The target is the C repressor.

Target sequence: MLTTRCAPDTSLRFMSDGVTSIHKGRQPKRPHYVREWAEQRGMRAVDLAIELDVDKSVVSRWFSGSTPSEESQAKLAAFFGCEPESLFRHPDDDWLAKFFKDRERDEVERIKSTLETAFPRKAVGQTGS

Starting binder sequence: DDIEEEFIKELIEIFEELAEDYPDNPEMQKLFEEFKKAKNTKDRRRAAIKAFRFILEYIEENQ

Structure prediction before any mutation:
Amino acid sequence: MLTTRCAPDTSLRFMSDGVTSIHKGRQPKRPHYVREWAEQRGMRAVDLAIELDVDKSVVSRWFSGSTPSEESQAKLAAFFGCEPESLFRHPDDDWLAKFFKDRERDEVERIKSTLETAFPRKAVGQTGS
Amino acid sequence: DDIEEEFIKELIEIFEELAEDYPDNPEMQKLFEEFKKAKNTKDRRRAAIKAFRFILEYIEENQ
């Protein structure tokens, strides 16, 4: 473990990982989607807490917008089957980006054509909405 | 990601014109109702992506 139980007198090692002037332990807030990732699997905070072996109050704070630590991000990503950066994108957006990753334009056109076949546009005869 | 952005733009246009003539499926009905209720570009985009994901899975399972 990177900082397993680190030496007691060097706990500042982690506190100074960012900017040395950062000292309150408060982490910068950035929007994340851990709640949405959990909801996509039908999980409440308690369910996710059980899966990650963390206190429910920790997950509740994440769901309220608190940013997970880097260690927690790694655990969440491993559980959800994504990368830590995926947690900062809505799961549908992350899915879409990965769905089209490395696809050629002709594959994308075929996918679009399949969609139009399943949902034919009747704009000429269907102007109702 | 021009391809992705272009696709999403066209997807939204298709759904706006398509309206209500689609397979008789309760989940699709719900997804398109969410799309029609969206009041800003961001929510509309999300509803479109969600519907696309379901539709793609539906088509794959029925082929």

All structures here are computed rather than measured, so every effect on binding is a prediction.

## Candidate 1

The binder receives F7L, I14L, A19L and I49T. Its Phe7 packs against target Phe100, Val108 and Lys112, Ile14 against Glu116 and Arg121, and Ile49 against Asp92 and Leu96; Ala19 has no stable contact. After these replacements, the binder is predicted to bind far more loosely than the starting design, which remains the reference. No reliable pose emerges, perhaps because two nonpolar contacts shrink together.

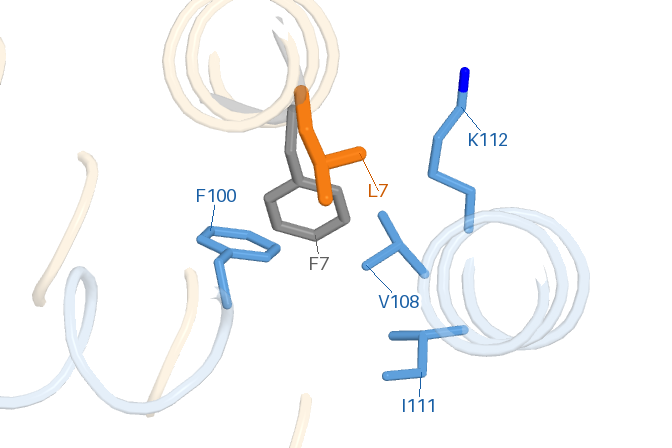
F7L beside target Phe100, Val108, Ile111 and Lys112, with the old side chain gray, the new one orange and target residues blue. The close-ups each come from a single predicted structure, whose polar contacts are dashed; the text counts only contacts that most of the models share.

## Candidate 2

F7Q and A19S accompany F52L, which replaces a ring lying against target Trp95, Leu96, Phe99, Phe100 and Ile111. Introduced into the reference, they produce a large predicted loss in binding. The model cannot place the binder confidently; removing two aromatic rings from a hydrophobic surface is a plausible cause.

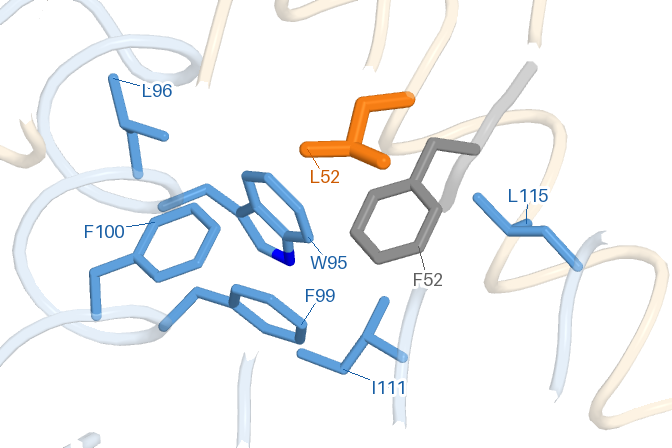
F52L with target Trp95, Leu96, Phe99, Phe100, Ile111 and Leu115.

## Candidate 3

I8Y and L18I alter binder residues touching target Leu96 and Phe119, respectively, while E20R alters one without steady contacts. This variant is expected to bind less avidly than the reference. Ile18 retains Phe119 and Arg20 finds no partner, but Tyr8 only grazes Leu96, suggesting that its ring fits poorly.

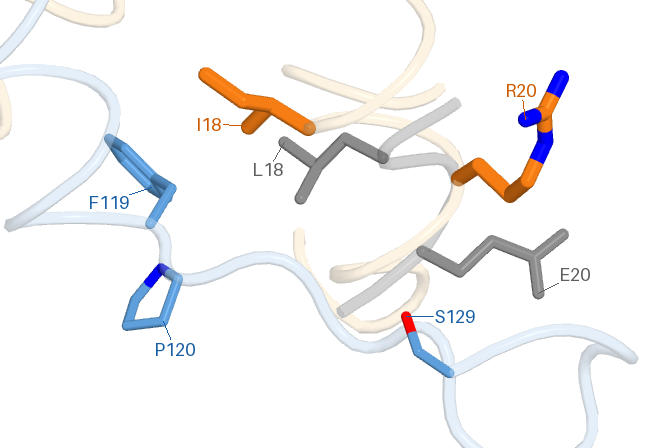
L18I and E20R with target Phe119, Pro120 and Ser129.

## Candidate 4

The replacements are E4M, E10D and I59M. Binder Glu4 rests on target Leu96 and Ala97, Glu10 forms a salt bridge with Lys112, and Ile59 touches Ala118. For this candidate, predicted association is favored over the reference, and all three are carried forward. Met4 additionally reaches Phe100, Asp10 keeps the salt bridge, and Met59 merely brushes Thr114. Exchanging a charge for a flexible nonpolar chain at position 4 probably suits the hydrophobic patch, although its effect is not isolated.

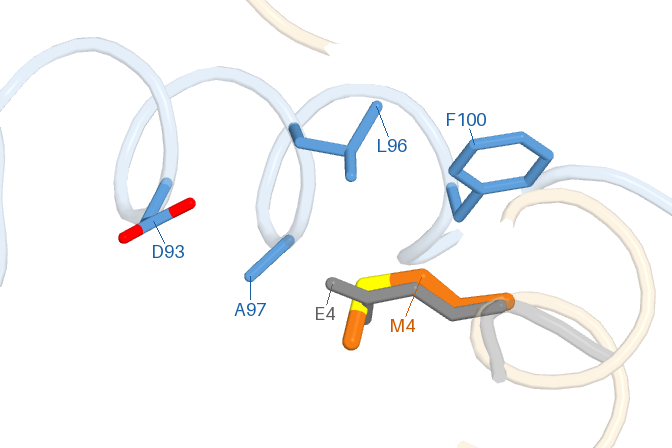
E4M with target Asp93, Leu96, Ala97 and Phe100.

## Candidate 5

Next come E17D, M28F and K50I. Binder Glu17 touches target Arg121 and shares a backbone hydrogen bond with Lys122, Met28 contacts Phe119, and Lys50 skims Asp92. The replacements render the modeled binder less potent at binding. Asp17 trades the hydrogen bond for a salt bridge to Arg121, while the other two contacts persist. Elsewhere, binder Phe7 loses Leu115 and Tyr22 loses Phe119, which may outweigh the added salt bridge.

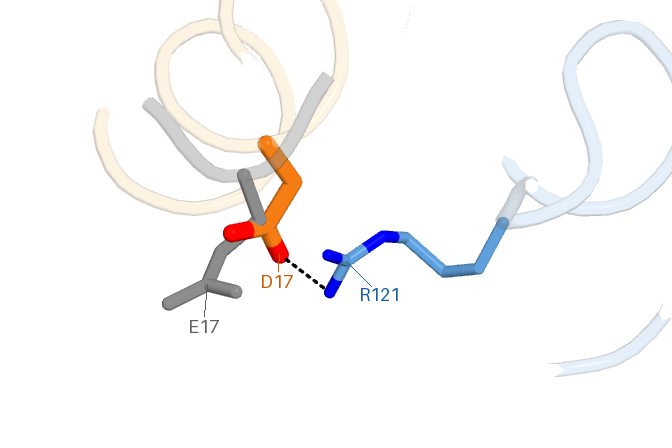
E17D beside target Arg121.

## Candidate 6

I8W, E17Q, A19G and R53L affect binder contacts with target Leu96, Arg121, Pro120 and Trp95, respectively; Arg53 also pairs with Asp92. Swapping them in is expected to leave a much weaker binder. No dependable pose results. Crowding by tryptophan, helix loosening by glycine and the missing charge pair could each contribute.

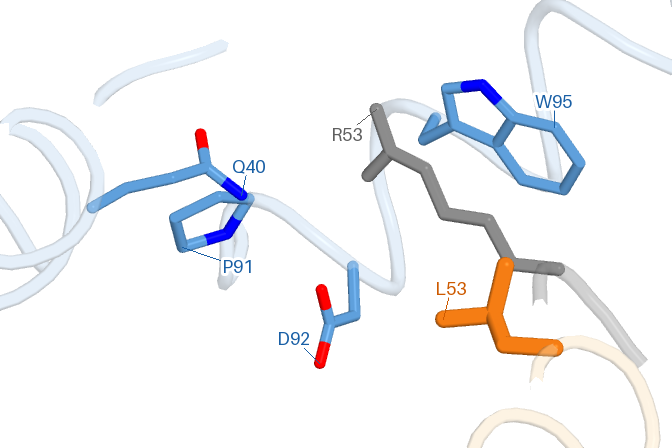
R53L with target Gln40, Pro91, Asp92 and Trp95.

## Candidate 7

This candidate combines F7L, R46N, F52G and L56P. Binder Phe7 and Phe52 each cover a broad nonpolar area, Arg46 pairs with target Asp93, and Leu56 touches Trp95 and Phe99. With these replacements, the binder likely binds far more loosely. Its placement is uncertain, as might follow from losing both rings and putting glycine and proline into the third helix.

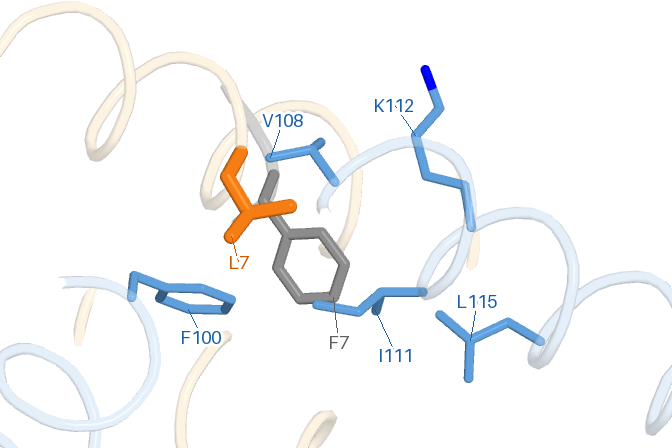
F7L with target Phe100, Val108, Ile111, Lys112 and Leu115.

## Candidate 8

F7E replaces the binder ring contacting target Phe100, Val108, Ile111, Lys112 and Leu115. It comes with E16D, at a noncontacting position, and K50R, near Asp92. Together they produce a predicted loss in binding. Glu7 and Arg50 form salt bridges with Lys112 and Asp92, but Glu7 keeps only Phe100 among its nonpolar partners. New charge pairs apparently cannot repay the lost packing.

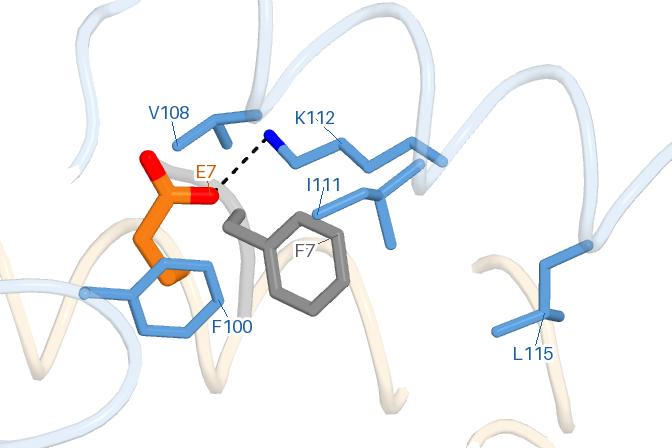
F7E with target Phe100, Val108, Ile111, Lys112 and Leu115.

## Candidate 9

The replacements are I3M, E17N, R46H and L56F. Binder Ile3 touches target Arg105 and Val108, Glu17 meets Arg121 and Lys122, Arg46 meets His90 and Asp93, and Leu56 lies on Trp95 and Phe99. This variant is predicted to bind more avidly and becomes the reference. Phe56 adds Arg103 and Ile111, and Met3 exchanges Val108 for Phe100. Asn17 keeps the backbone bond to Lys122; His46 gives up the Asp93 salt bridge, which binder Arg45 now makes. Fuller coverage of the target's aromatic surface may explain the gain.

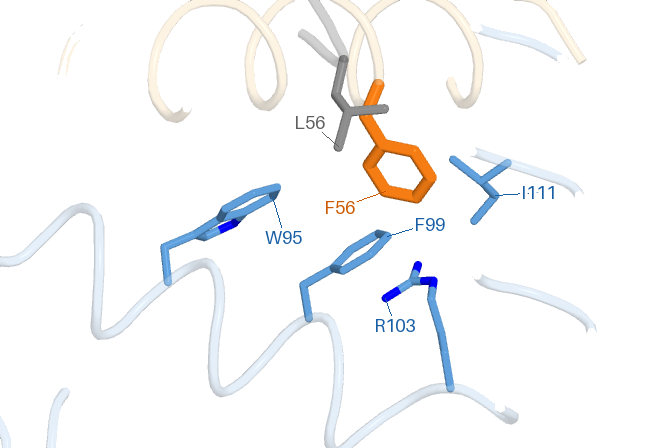
L56F with target Trp95, Phe99, Arg103 and Ile111.

## Candidate 10

F32A, I49D and M59H change binder residues that graze target Phe119, pack on Asp92 and Leu96, and touch Thr114, respectively. Predicted association is strongly disfavored relative to the reference. No convincing pose is found. Asp49 would put a negative charge beside both an aspartate and a leucine, a likely mismatch.

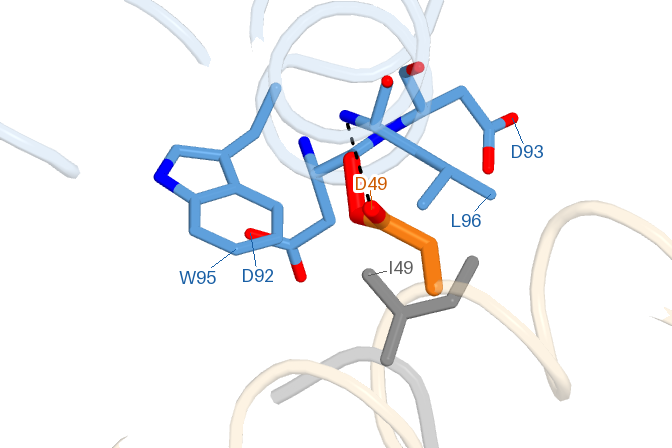
I49D with target Asp92, Asp93, Trp95 and Leu96.

## Candidate 11

E13W, D21E and F52G are combined. Binder Glu13 pairs with target Arg121, Asp21 has no steady partner, and Phe52 contacts Trp95, Leu96, Phe99, Ile111 and Leu115. The replacements render the binder far less potent in predicted binding. Trp13 packs on Arg121 without the salt bridge, Glu21 stays unengaged, and Gly52 loses every contact, probably leaving a cavity in the interface.

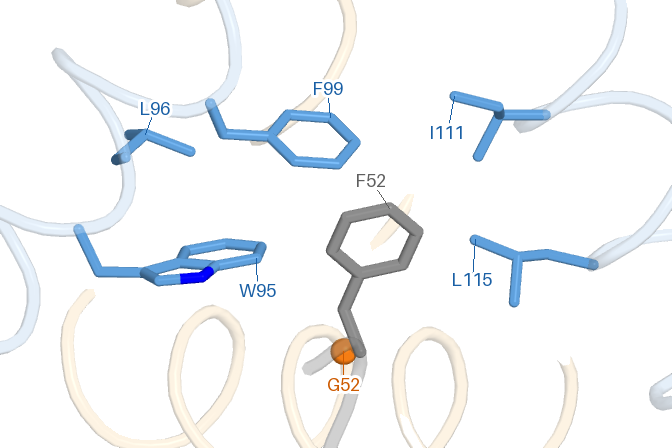
F52G with target Trp95, Leu96, Phe99, Ile111 and Leu115.

## Candidate 12

L18I and M28L alter two binder residues on target Phe119, K50R alters one on Asp92, and E34D lies outside the interface. Swapping them in is expected to leave a stronger binder, which becomes the reference. Those contacts persist, while binder Asp21 and Tyr22 gain hydrogen bonds to the backbone of target Lys122 and Pro120. Repacking around Phe119 may settle this loop. However, L18I and K50R also occur in less favored candidates, and no single replacement can be credited.

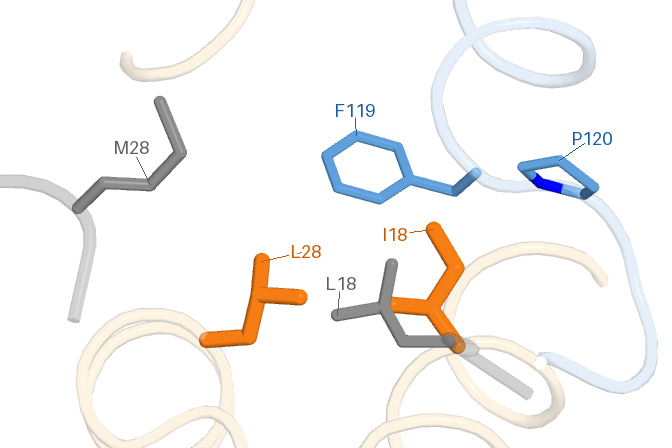
L18I and M28L with target Phe119 and Pro120.

## Candidate 13

The replacements are M3Y, D21T, K30R and F56Y. Binder Met3 touches target Phe100 and Arg105, Asp21 meets Arg121 and Lys122, and Phe56 covers Trp95, Phe99 and Ile111; Lys30 is unengaged. Afterward, the binder likely binds as before, and the reference stands. Tyr3 and Tyr56 gain hydrogen bonds to Glu109 and Arg103, but Tyr56 loses Trp95 and Thr21 disengages. These effects may cancel.

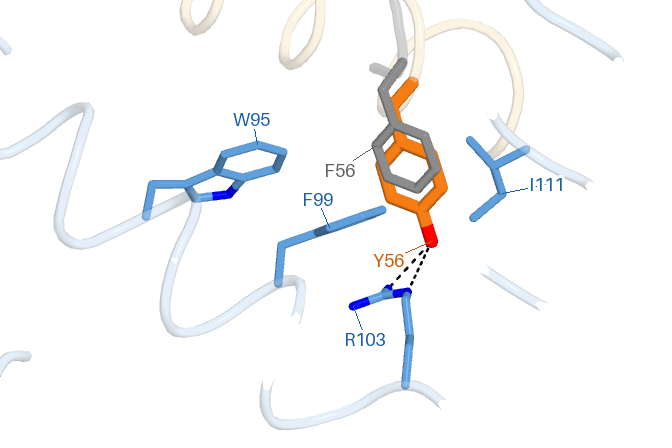
F56Y with target Trp95, Phe99, Arg103 and Ile111.

## Candidate 14

I12Y, K30R and F32L all affect binder positions without stable target contacts. Introduced into the reference, they produce essentially no net change in predicted binding and are not kept. The new side chains also stay clear of the target, which probably explains the tolerance.

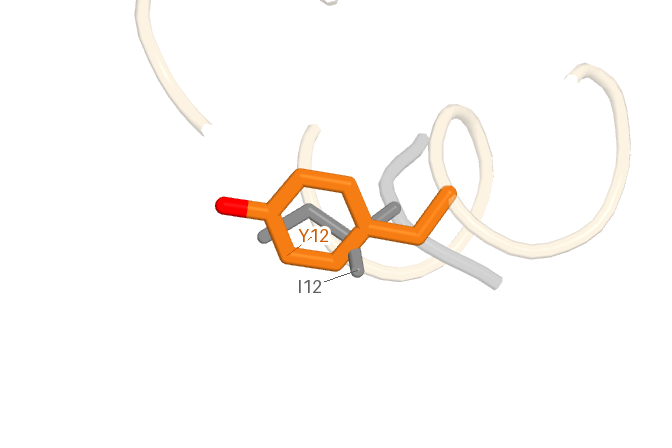
I12Y, with no target residue close enough to draw.

## Candidate 15

F7Y, D10E, D21T and Y22E are introduced. Binder Phe7 contacts target Leu96, Phe100, Val108 and Lys112, Asp10 pairs with Lys112, Asp21 bonds to Lys122, and Tyr22 meets Phe119 and Pro120. The variant is expected to bind less avidly than the reference. Tyr7 retains only Phe100, Thr21 shifts to Phe119, and Glu22 detaches. Glu10 adds a salt bridge to Arg105 but approaches the like-charged Glu109. Reduced aromatic packing plausibly dominates.

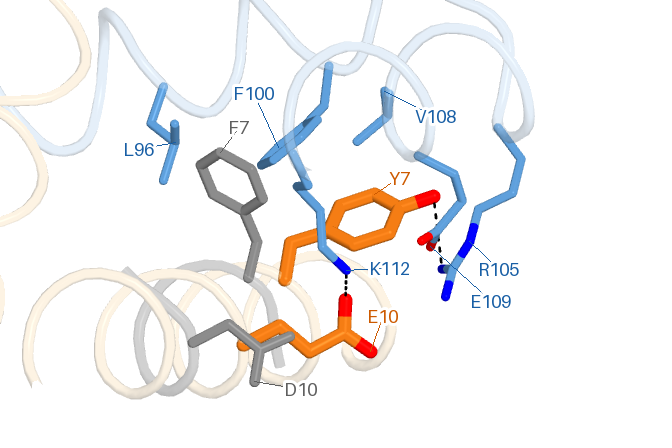
F7Y and D10E with target Leu96, Phe100, Arg105, Val108, Glu109 and Lys112.

## Candidate 16

D21S replaces the binder residue on target Arg121 and Lys122, while R53M and E57K alter residues that touch and skim Trp95, respectively. Modeled association is disfavored relative to the reference. Met53 keeps Trp95, whereas Ser21 and Lys57 make no lasting contact, and binder His46 loses its hydrogen bond to Asp93. Because candidate 13 tolerates a disengaged position 21, the contacts offer no clear explanation.

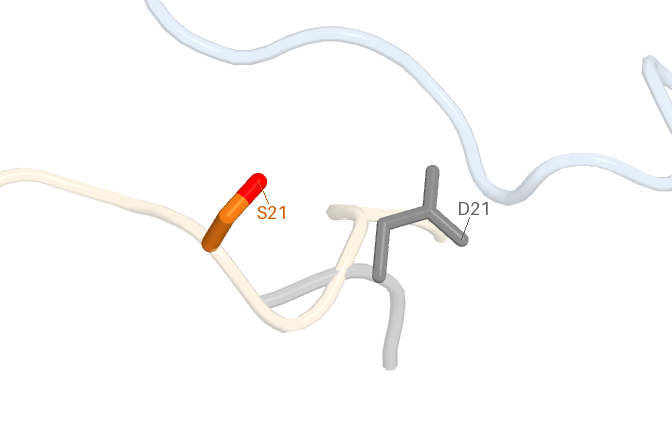
D21S, with the old binder laid onto the new pose and no target residue close enough to draw.

## Candidate 17

This candidate carries I14A, F15M, L28Q and I49Y. Binder Ile14 touches target Lys112, Leu115 and Glu116, Phe15 touches Leu115, Leu28 touches Phe119, and Ile49 touches Asp92 and Leu96. The replacements render the binder much less potent in predicted binding. Tyr49 keeps its partners, but Ala14 and Met15 shift to Phe119 and Gln28 just grazes Ala118. Thinner packing around Leu115 may be responsible.

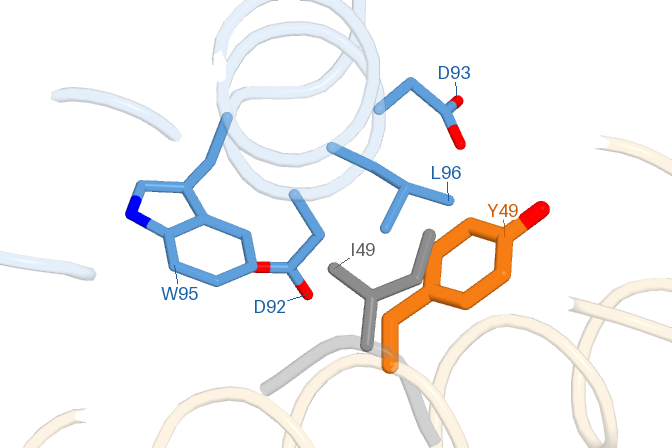
I49Y with target Asp92, Asp93, Trp95 and Leu96.

## Candidate 18

F7Y and I14V change binder residues on either side of target Lys112, and E60V changes one barely reaching Arg103. Swapping them in is predicted to leave a far weaker binder. Tyr7 hydrogen-bonds to the backbone of Val108 and Lys112 but loses Leu96, Val14 keeps only Glu116, and Val60 makes no contact. The added hydroxyl and shorter side chain may both disturb close packing.

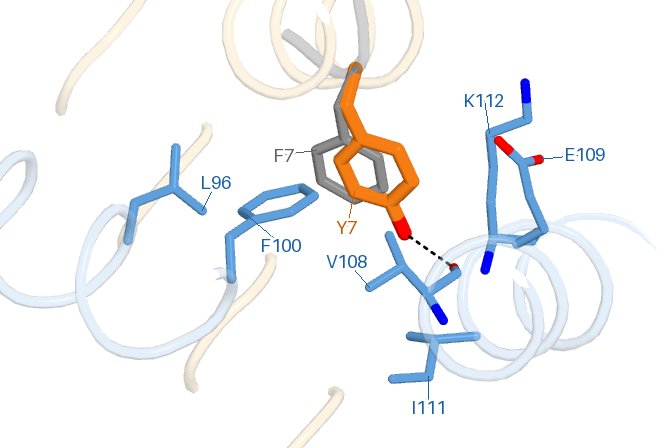
F7Y with target Leu96, Phe100, Val108, Glu109, Ile111 and Lys112.

## Candidate 19

The replacements are I8K, H46Y, I55V and M59R. Binder Ile8 touches target Leu96, His46 meets His90, Asp92 and Asp93, Ile55 touches Leu115, and Met59 touches Thr114. With these changes, the binder is predicted to bind more loosely. Lys8 gains a salt bridge to Asp93 and Tyr46 preserves the hydrogen bond to it, but Val55 loses Leu115 and Arg59 scarcely reaches Thr114. Lost packing again seems to outweigh a new charge pair.

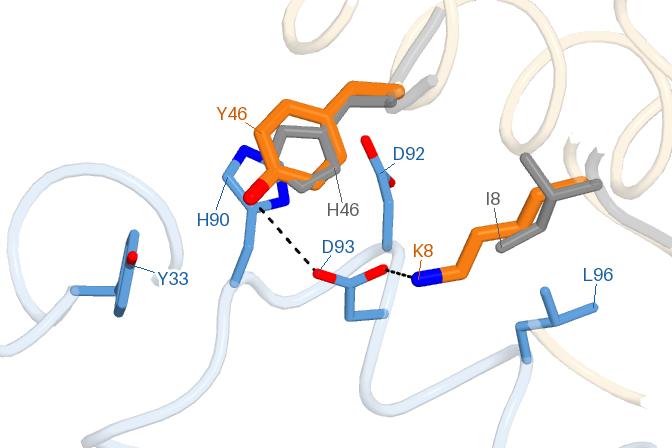
H46Y and I8K with target Tyr33, His90, Asp92, Asp93 and Leu96.

## Final design

Candidate 12, which includes the replacements from candidates 4 and 9, is the best overall, with a confidently modeled interface and much stronger predicted binding than the start.

Final sequence: DDMMEEFIKDLIEIFENIAEDYPDNPELQKLFEDFKKAKNTKDRRHAAIRAFRFIFEYMEENQ

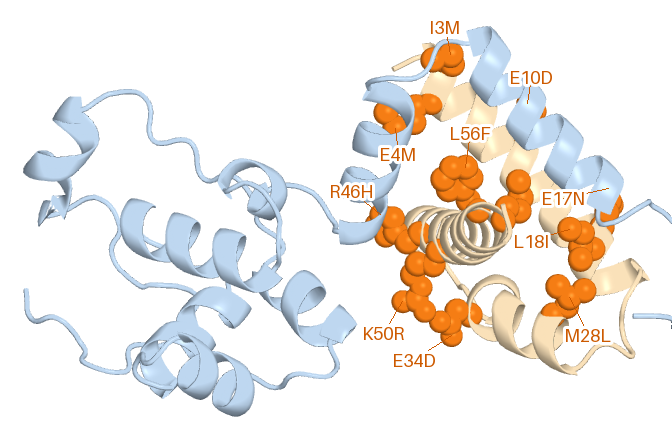
The final complex, with the target pale blue, the binder pale orange and side chains that differ from the start as orange spheres.

Although no replacement is tested alone, the predictions favor broad nonpolar coverage of target Trp95, Leu96, Phe99, Phe100, Val108 and Ile111. Binder Phe7 and Phe52 appear central, since every candidate replacing either fares worse. They are supported by an aromatic ring at 56, flexible methionines at 3 and 4, and isoleucines at 8 and 49. Target Leu115 is best covered by binder Ile14, Phe15 and Ile55, and target Phe119 by binder Ile18, Tyr22 and Leu28.

Polar groups suit the edges: binder Glu6 and Asp10 pair with target Arg105 and Lys112, and binder His46 hydrogen-bonds to target Asp93. The predictions argue against shrinking the central hydrophobic side chains, putting polar groups at position 7, placing glycine or proline in the contacting helices, and trading nonpolar packing for extra salt bridges.